Designing a minibinder against a Desulfoluna hemerythrin

An exposed isoleucine sat among the charged side chains of a helical face of the target, a hemerythrin from Desulfoluna. A 91-residue minibinder covered it. All structures and binding effects described here were predicted by computer, and none was measured.

Target sequence: MTEPLVWTEAISVNIPEIDEQHQALFAIINDIIKVHEEQGGPGEILMRIGQLMDYSDRHFLTEEKLMIRHKFPRFVEHNKAHMAYMEQVDLFISDYKTNKQGLIHDMLEFLTHWWREHVSRSDPAYARHIHSD

Starting binder sequence: MSKSKLVKKESKEDAKNALELLAKASPEYADEIKKYKVVEGEIPFPARRFKQYKGVYLFKGEDGKYLIIVLDSKGNIAVEETDNESDWELQ

Computed backbone of the complex, before any changes:
Amino acid sequence: MTEPLVWTEAISVNIPEIDEQHQALFAIINDIIKVHEEQGGPGEILMRIGQLMDYSDRHFLTEEKLMIRHKFPRFVEHNKAHMAYMEQVDLFISDYKTNKQGLIHDMLEFLTHWWREHVSRSDPAYARHIHSD
Amino acid sequence: MSKSKLVKKESKEDAKNALELLAKASPEYADEIKKYKVVEGEIPFPARRFKQYKGVYLFKGEDGKYLIIVLDSKGNIAVEETDNESDWELQ
Repeated sequence: MTEPLVWTEAISVNIPEIDEQHQALFAIINDIIKVHEEQGGPGEILMRIGQLMDYSDRHFLTEEKLMIRHKFPRFVEHNKAHMAYMEQVDLFISDYKTNKQGLIHDMLEFLTHWWREHVSRSDPAYARHIHSD
Repeated sequence: MSKSKLVKKESKEDAKNALELLAKASPEYADEIKKYKVVEGEIPFPARRFKQYKGVYLFKGEDGKYLIIVLDSKGNIAVEETDNESDWELQ
């Protein structure tokens, strides 16, 4: 059973638009966990993964524009992590569509781990840069 | 058939910042990138429906040439110069 994501003020980056987007991303992922626990079908899961991917794209663009505007020196490294995430989720989608639905637990573990680490460890670096600027 | 562009036009300031950041990340291409005098630039538009495009940056120079910088998910940078903007059009 995959533990849901919890947003608290401890992981705020003190950028309201980003904090709101992090909470929205957590909510989308937690809805996927709930649908899976309730034995929802492949169509319900794929639709929500699509919503997650669309929102992830918009969120990453918001972060990348802030990093570019403020000349964050580790922008390329951060963007690399965003692209790697998108590639990995695309692989899970492809595997899921080919009836490898036993991988859903692995996907949910990846999503929760990746976002927990990204929000709590990676994003604060550019946020500190912006606040010191 | 018409396809959406991957990139969006950004301010000259943002395009200059992007070029500087990319130059710092690319020791192999840093001198080439730093000599480029940007008049406008674009950064990738996040359109996952066009998966073939990853971290594509287009910069237009004063000489009318274009600099294309592509990032991949492993941190590799490729740089290409062209006279033709359509060389990287979305599919």

That isoleucine was Ile68, and the binder's Asn17, Ala18, Leu21 and Ile43 gathered around it. The starting design was the first running best, and each variant was made from the running best of the moment. All mutations were in the binder.

The E20A+S73W variant was predicted to bind far less strongly than the running best, with no reliable pose. Binder Glu20 had formed a salt bridge with target Lys71, and binder Ser73 a hydrogen bond with target Glu87. Alanine lacks the charge, and tryptophan may have been too bulky.

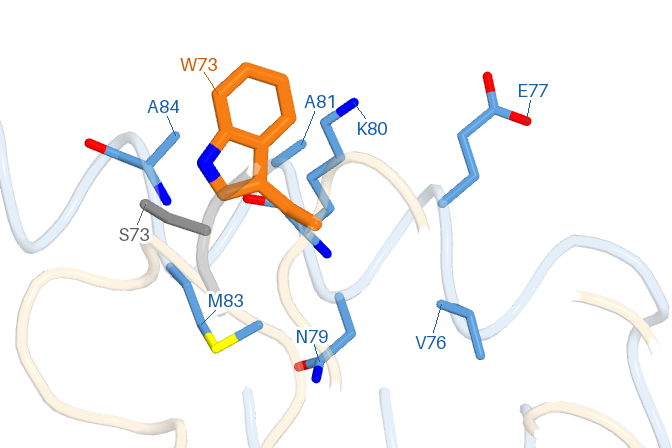
S73W laid onto the earlier pose near target Lys80, Met83 and Ala84, with the old side chain gray, the new one orange and target residues blue. Throughout, dashed lines are the polar contacts of just the one model drawn; the text goes by what most predictions agree on, which may be fewer bonds.

The N17D+E40D variant's affinity was estimated to be far lower, and its placement was uncertain. Binder Asn17 had hydrogen-bonded to the backbone of target Ile68 and Arg69, whereas Glu40 had no steady contact. Aspartate cannot donate hydrogen bonds as an amide does, a plausible cause.

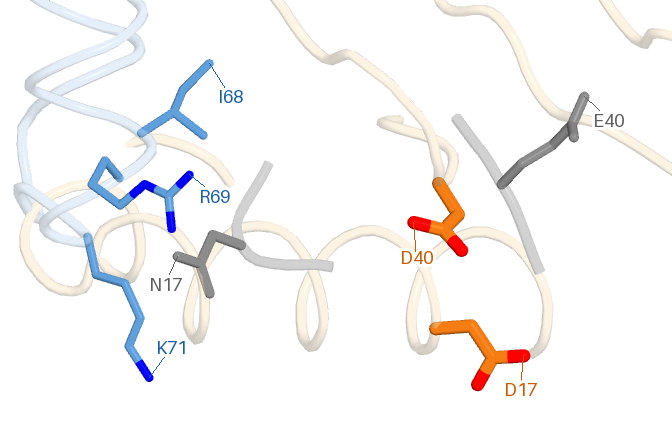
N17D+E40D laid onto the earlier pose, with target Ile68, Arg69 and Lys71.

N17Q+A18Y was computed to reduce affinity greatly, leaving no dependable pose. Glutamine kept the amide but lengthened its reach, while tyrosine replaced a methyl group resting on target Ile68. Either could have crowded that spot.

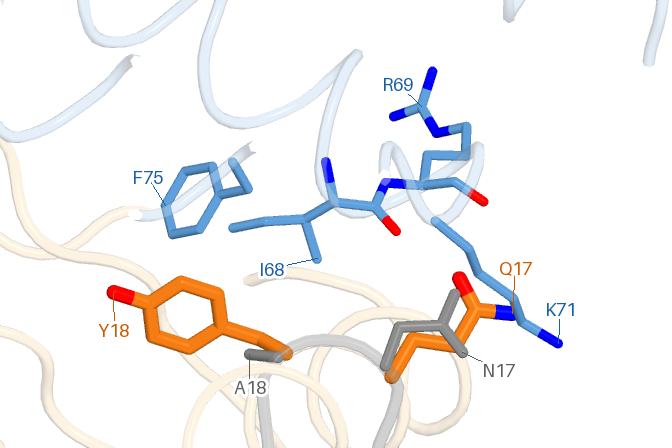
N17Q+A18Y with target Ile68, Arg69, Lys71 and Phe75.

K8H+E10Q weakened predicted binding sharply, and the binder could not be placed with confidence. Its Lys8 had only grazed target Lys65, but Glu10 had made a salt bridge there, which neutral glutamine cannot form.

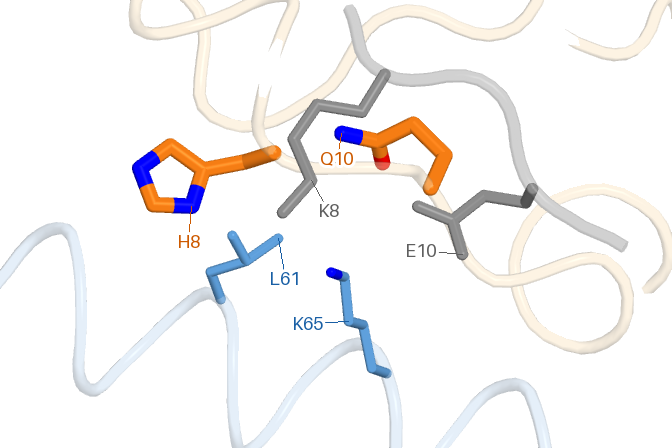
K8H+E10Q laid onto the earlier pose, with target Leu61 and Lys65.

The E10Q+E13W form was expected to grip the target far less tightly, again without a settled pose. The same salt bridge was given up, along with the charge of binder Glu13, which had no steady partner.

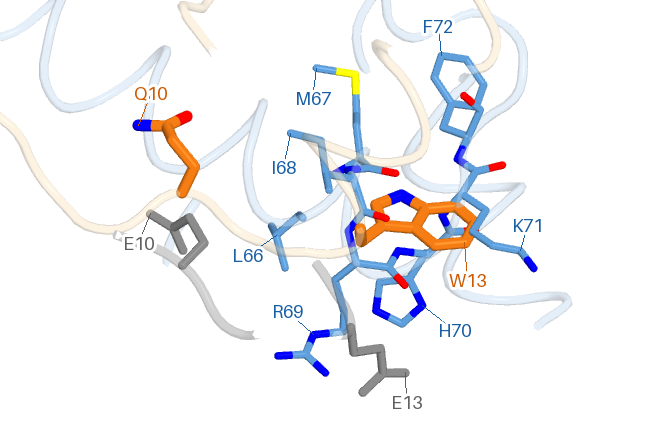
E10Q+E13W laid onto the earlier pose near target Ile68, Arg69 and Lys71.

The K8H+E10D variant was predicted to bind much less strongly, with no trustworthy pose. Aspartate kept the charge but may have been too short to reach target Lys65. The accompanying histidine could equally have been responsible.

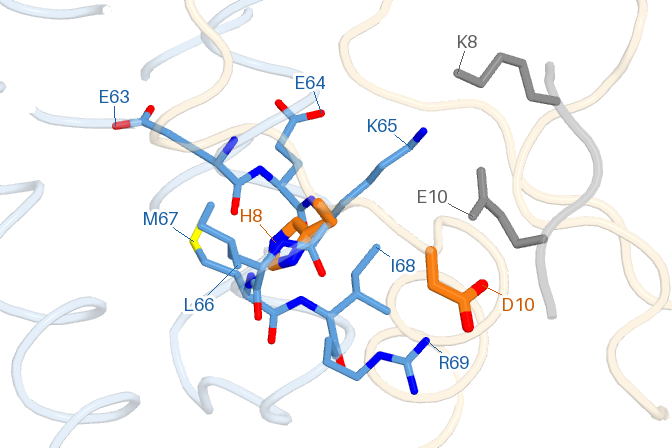
K8H+E10D laid onto the earlier pose near target Glu64, Lys65 and Arg69.

The F45L+Y53R variant's affinity was estimated to be higher, and it became the running best. Binder Tyr53 had made no steady contact, but Arg53 lay against target Met86 and Glu87 and formed a salt bridge with Asp90. Binder Arg48 let go of Met86, and position 45 stayed unengaged. A long, positive side chain suits this acidic patch, so arginine was the likelier contributor, though it was not tested alone.

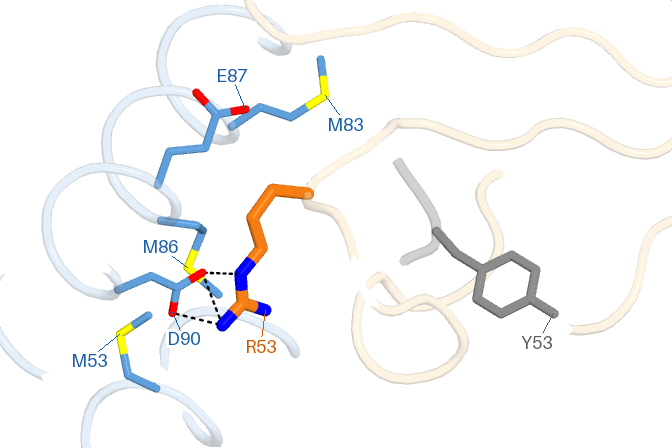
Y53R with the old binder laid onto the new pose, near target Met86, Glu87 and Asp90.

E10R+Y57A was computed to be strongly affinity-reducing, with no convincing pose. Binder Tyr57 had rested on target Phe75 and hydrogen-bonded to Asn79, and alanine offers neither ring nor hydroxyl. Binder Glu10 by then only brushed target Arg69, which an arginine might repel.

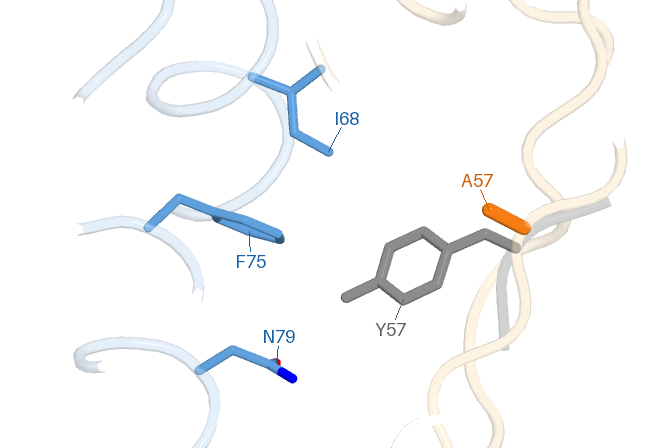
Y57A with target Ile68, Phe75 and Asn79.

R53L+L71W greatly weakened modelled binding and left the pose unresolved. Leucine could not keep the salt bridge to target Asp90, and tryptophan may have overfilled the space binder Leu71 had occupied against target Val76 and Met83.

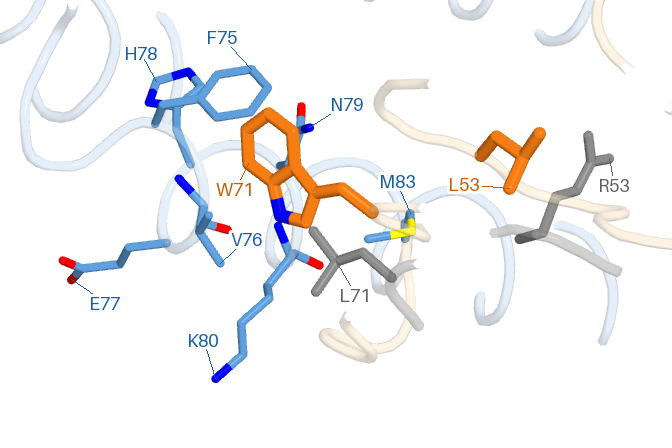
R53L+L71W laid onto the earlier pose near target Val76, Asn79 and Met83.

The A25K+R48H form was expected to hold the target much less tightly, and no clear pose emerged. Binder Ala25 had nestled against target Val76, a greasy neighbour ill suited to lysine. Binder Arg48 had only skimmed target Asp57.

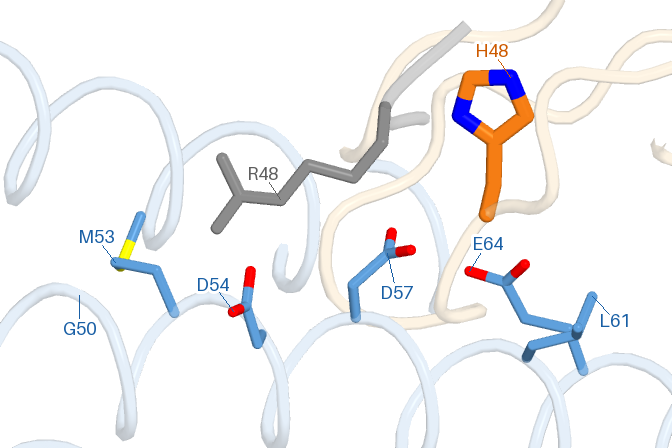
R48H laid onto the earlier pose near target Asp54, Asp57 and Leu61.

The A47K+D72Y variant was predicted to bind far less strongly, with no secure placement. Binder Ala47 had lightly touched target Asp57, and binder Asp72 target Lys80 and Met83. Such faint contacts did not explain the loss.

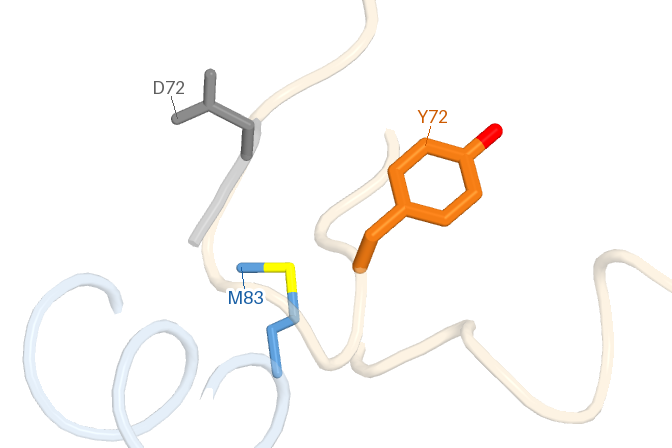
D72Y laid onto the earlier pose beside target Met83.

The R48Q+R53L variant's affinity was estimated to be far lower, its pose again doubtful. Both arginines lost their charge, but binder Arg48 had hardly engaged the target, making Arg53's bridge to target Asp90 the more suspect loss.

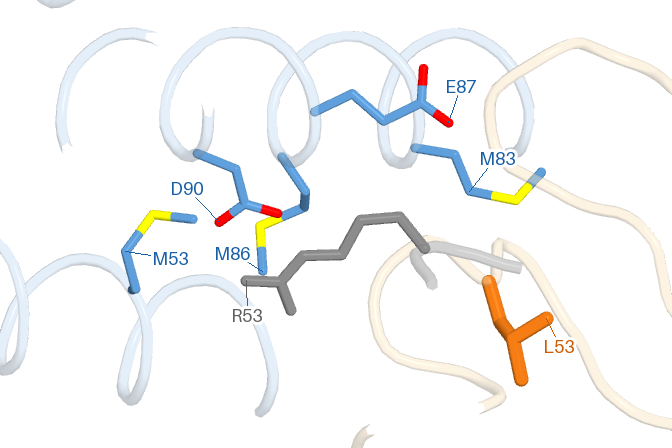
R53L laid onto the earlier pose near target Met86, Glu87 and Asp90.

A18E+L71I was computed to cut affinity severely and gave no reliable pose. Glutamate brought charge to a nonpolar contact with target Ile68. Isoleucine, which branches nearer the backbone than leucine, may also have fitted target Val76 and Met83 poorly.

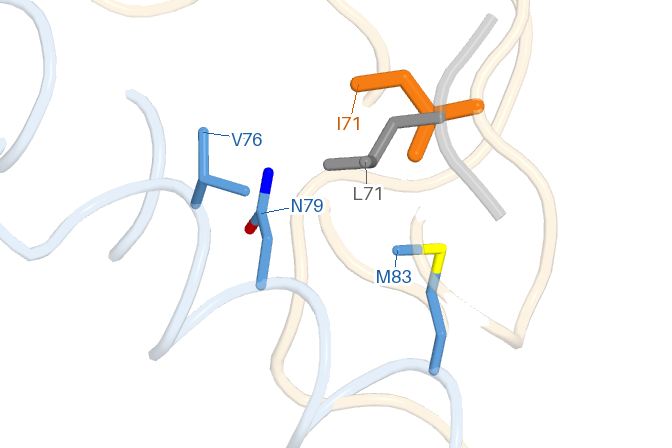
L71I laid onto the earlier pose, with target Val76, Asn79 and Met83.

I43Y+D72I weakened predicted binding greatly. Binder Ile43 had grazed target Lys65 and Ile68, whereas tyrosine found no steady contact, and binder Ile72 kept only a light touch on target Lys80. Binder Arg53 also lost target Glu87 and Asp90, suggesting a wider shift.

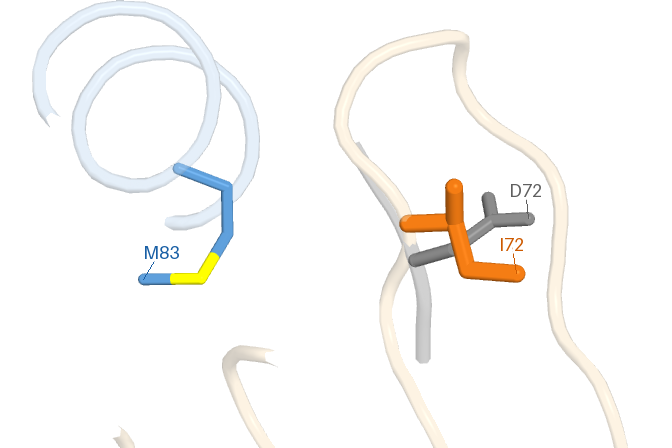
D72I beside target Met83.

The K9F+G41I form was expected to grip the target far more tightly, and it became the running best. Binder Lys9 had no steady partner, but Phe9 packed against target Leu61, Lys65 and Ile68. Binder Val7 and Ile43 also settled onto Leu61, and binder Leu45 onto target Asp57. The ring probably helped by covering exposed nonpolar surface, although Ile41, which made no steady contact, may have acted through the fold.

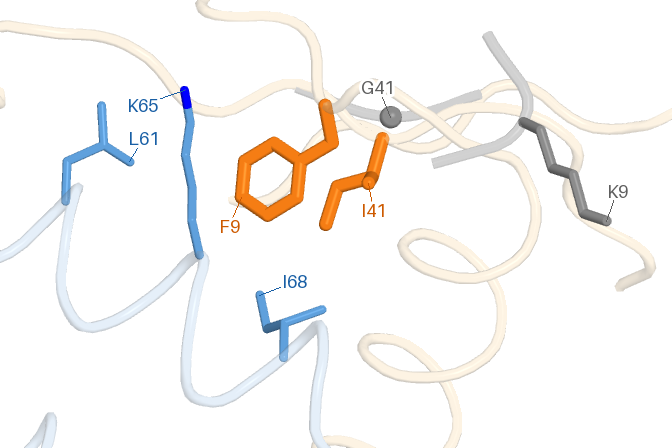
K9F+G41I with the old binder laid onto the new pose, near target Leu61, Lys65 and Ile68.

The F9I+Q52R variant was predicted to bind less strongly. Binder Ile9 merely brushed target Ile68, and position 52 grazed target Glu87 both before and after. Binder Leu22 gained a contact with target Phe75, but this apparently could not make up for the missing ring.

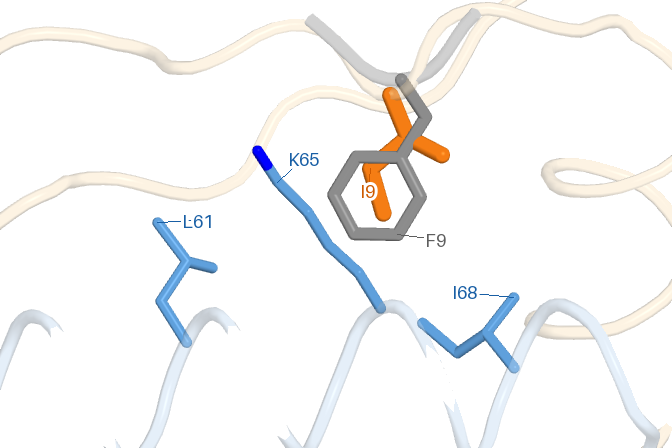
F9I with target Leu61, Lys65 and Ile68.

The A18F+P46Y variant's affinity was estimated to be far lower. Binder Phe18 kept target Ile68 and reached Phe75, and binder Ser73 packed against target Glu87, but Tyr46 lost proline's light touch on target Asp57. Binder Ile43, Leu45 and Tyr57 also lost target Leu61, Asp57 and Glu64, respectively. Added bulk or a loosened loop may have displaced them.

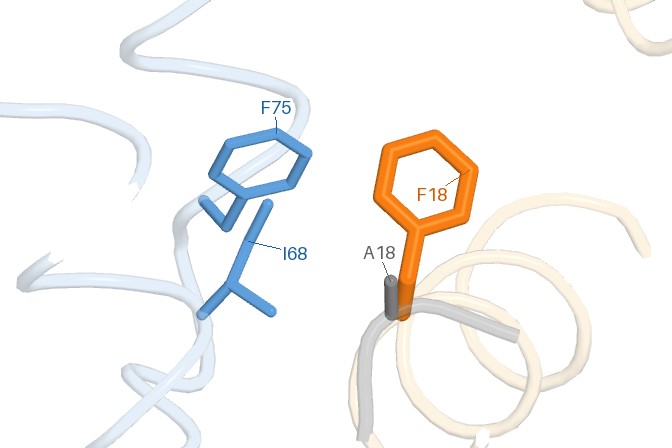
A18F with target Ile68 and Phe75.

K54S+L71M was computed to be roughly affinity-neutral and was not carried forward. Flexible methionine kept leucine's contacts with target Val76 and Met83, and serine grazed Met83 as lysine had. Binder Pro46 gained packing on target Asp57, and binder Lys74 a backbone hydrogen bond with target Lys80, while binder Tyr57 lost its bond to target Glu64.

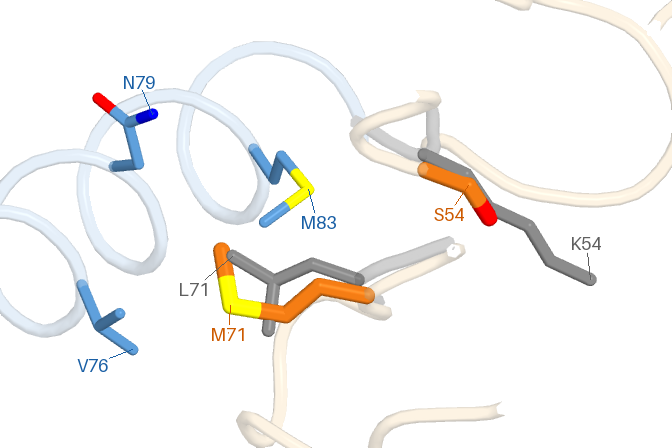
K54S+L71M with target Val76, Asn79 and Met83.

The best design overall carried K9F+G41I+F45L+Y53R. It was predicted to bind far more strongly than the start, with a confidently modelled interface.

Final binder sequence: MSKSKLVKFESKEDAKNALELLAKASPEYADEIKKYKVVEIEIPLPARRFKQRKGVYLFKGEDGKYLIIVLDSKGNIAVEETDNESDWELQ

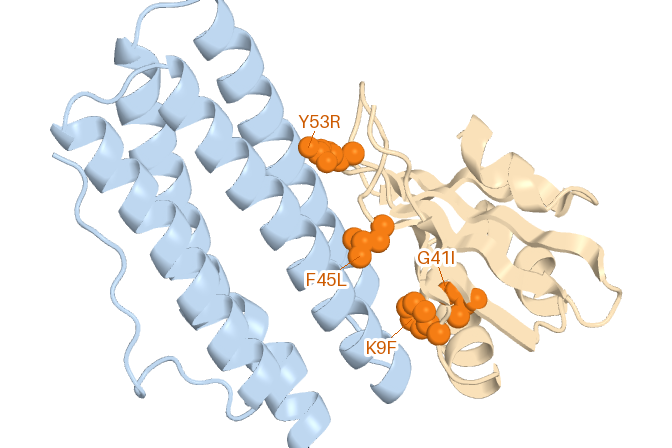
The whole final complex, with the target pale blue, the binder pale orange and side chains that differ from the start as orange spheres.

The predictions favored a binder that covers the target's nonpolar patches with closely fitted side chains. Around target Leu61 and Ile68, that meant an aromatic ring at binder position 9, supported by Val7, Leu21, Ile43 and Leu45. Small residues suited binder positions 18 and 25, and leucine or methionine at 71 suited target Val76 and Met83.

They also favored matched polar partners: binder Arg53 for target Asp90, binder Asp14 and Glu20 for target Arg69 and Lys71, and binder Asn17 for the backbone at Ile68 and Arg69. Binder Tyr57 served target Glu64, Phe75 and Asn79, and binder Ser73 served target Glu87. Variants that enlarged binder positions 18, 25 or 73, or replaced Glu10, Asn17, Glu20, Arg53 or Tyr57, were predicted to fare poorly. Those are the changes to avoid, with the caution that every mutation was tested in a pair.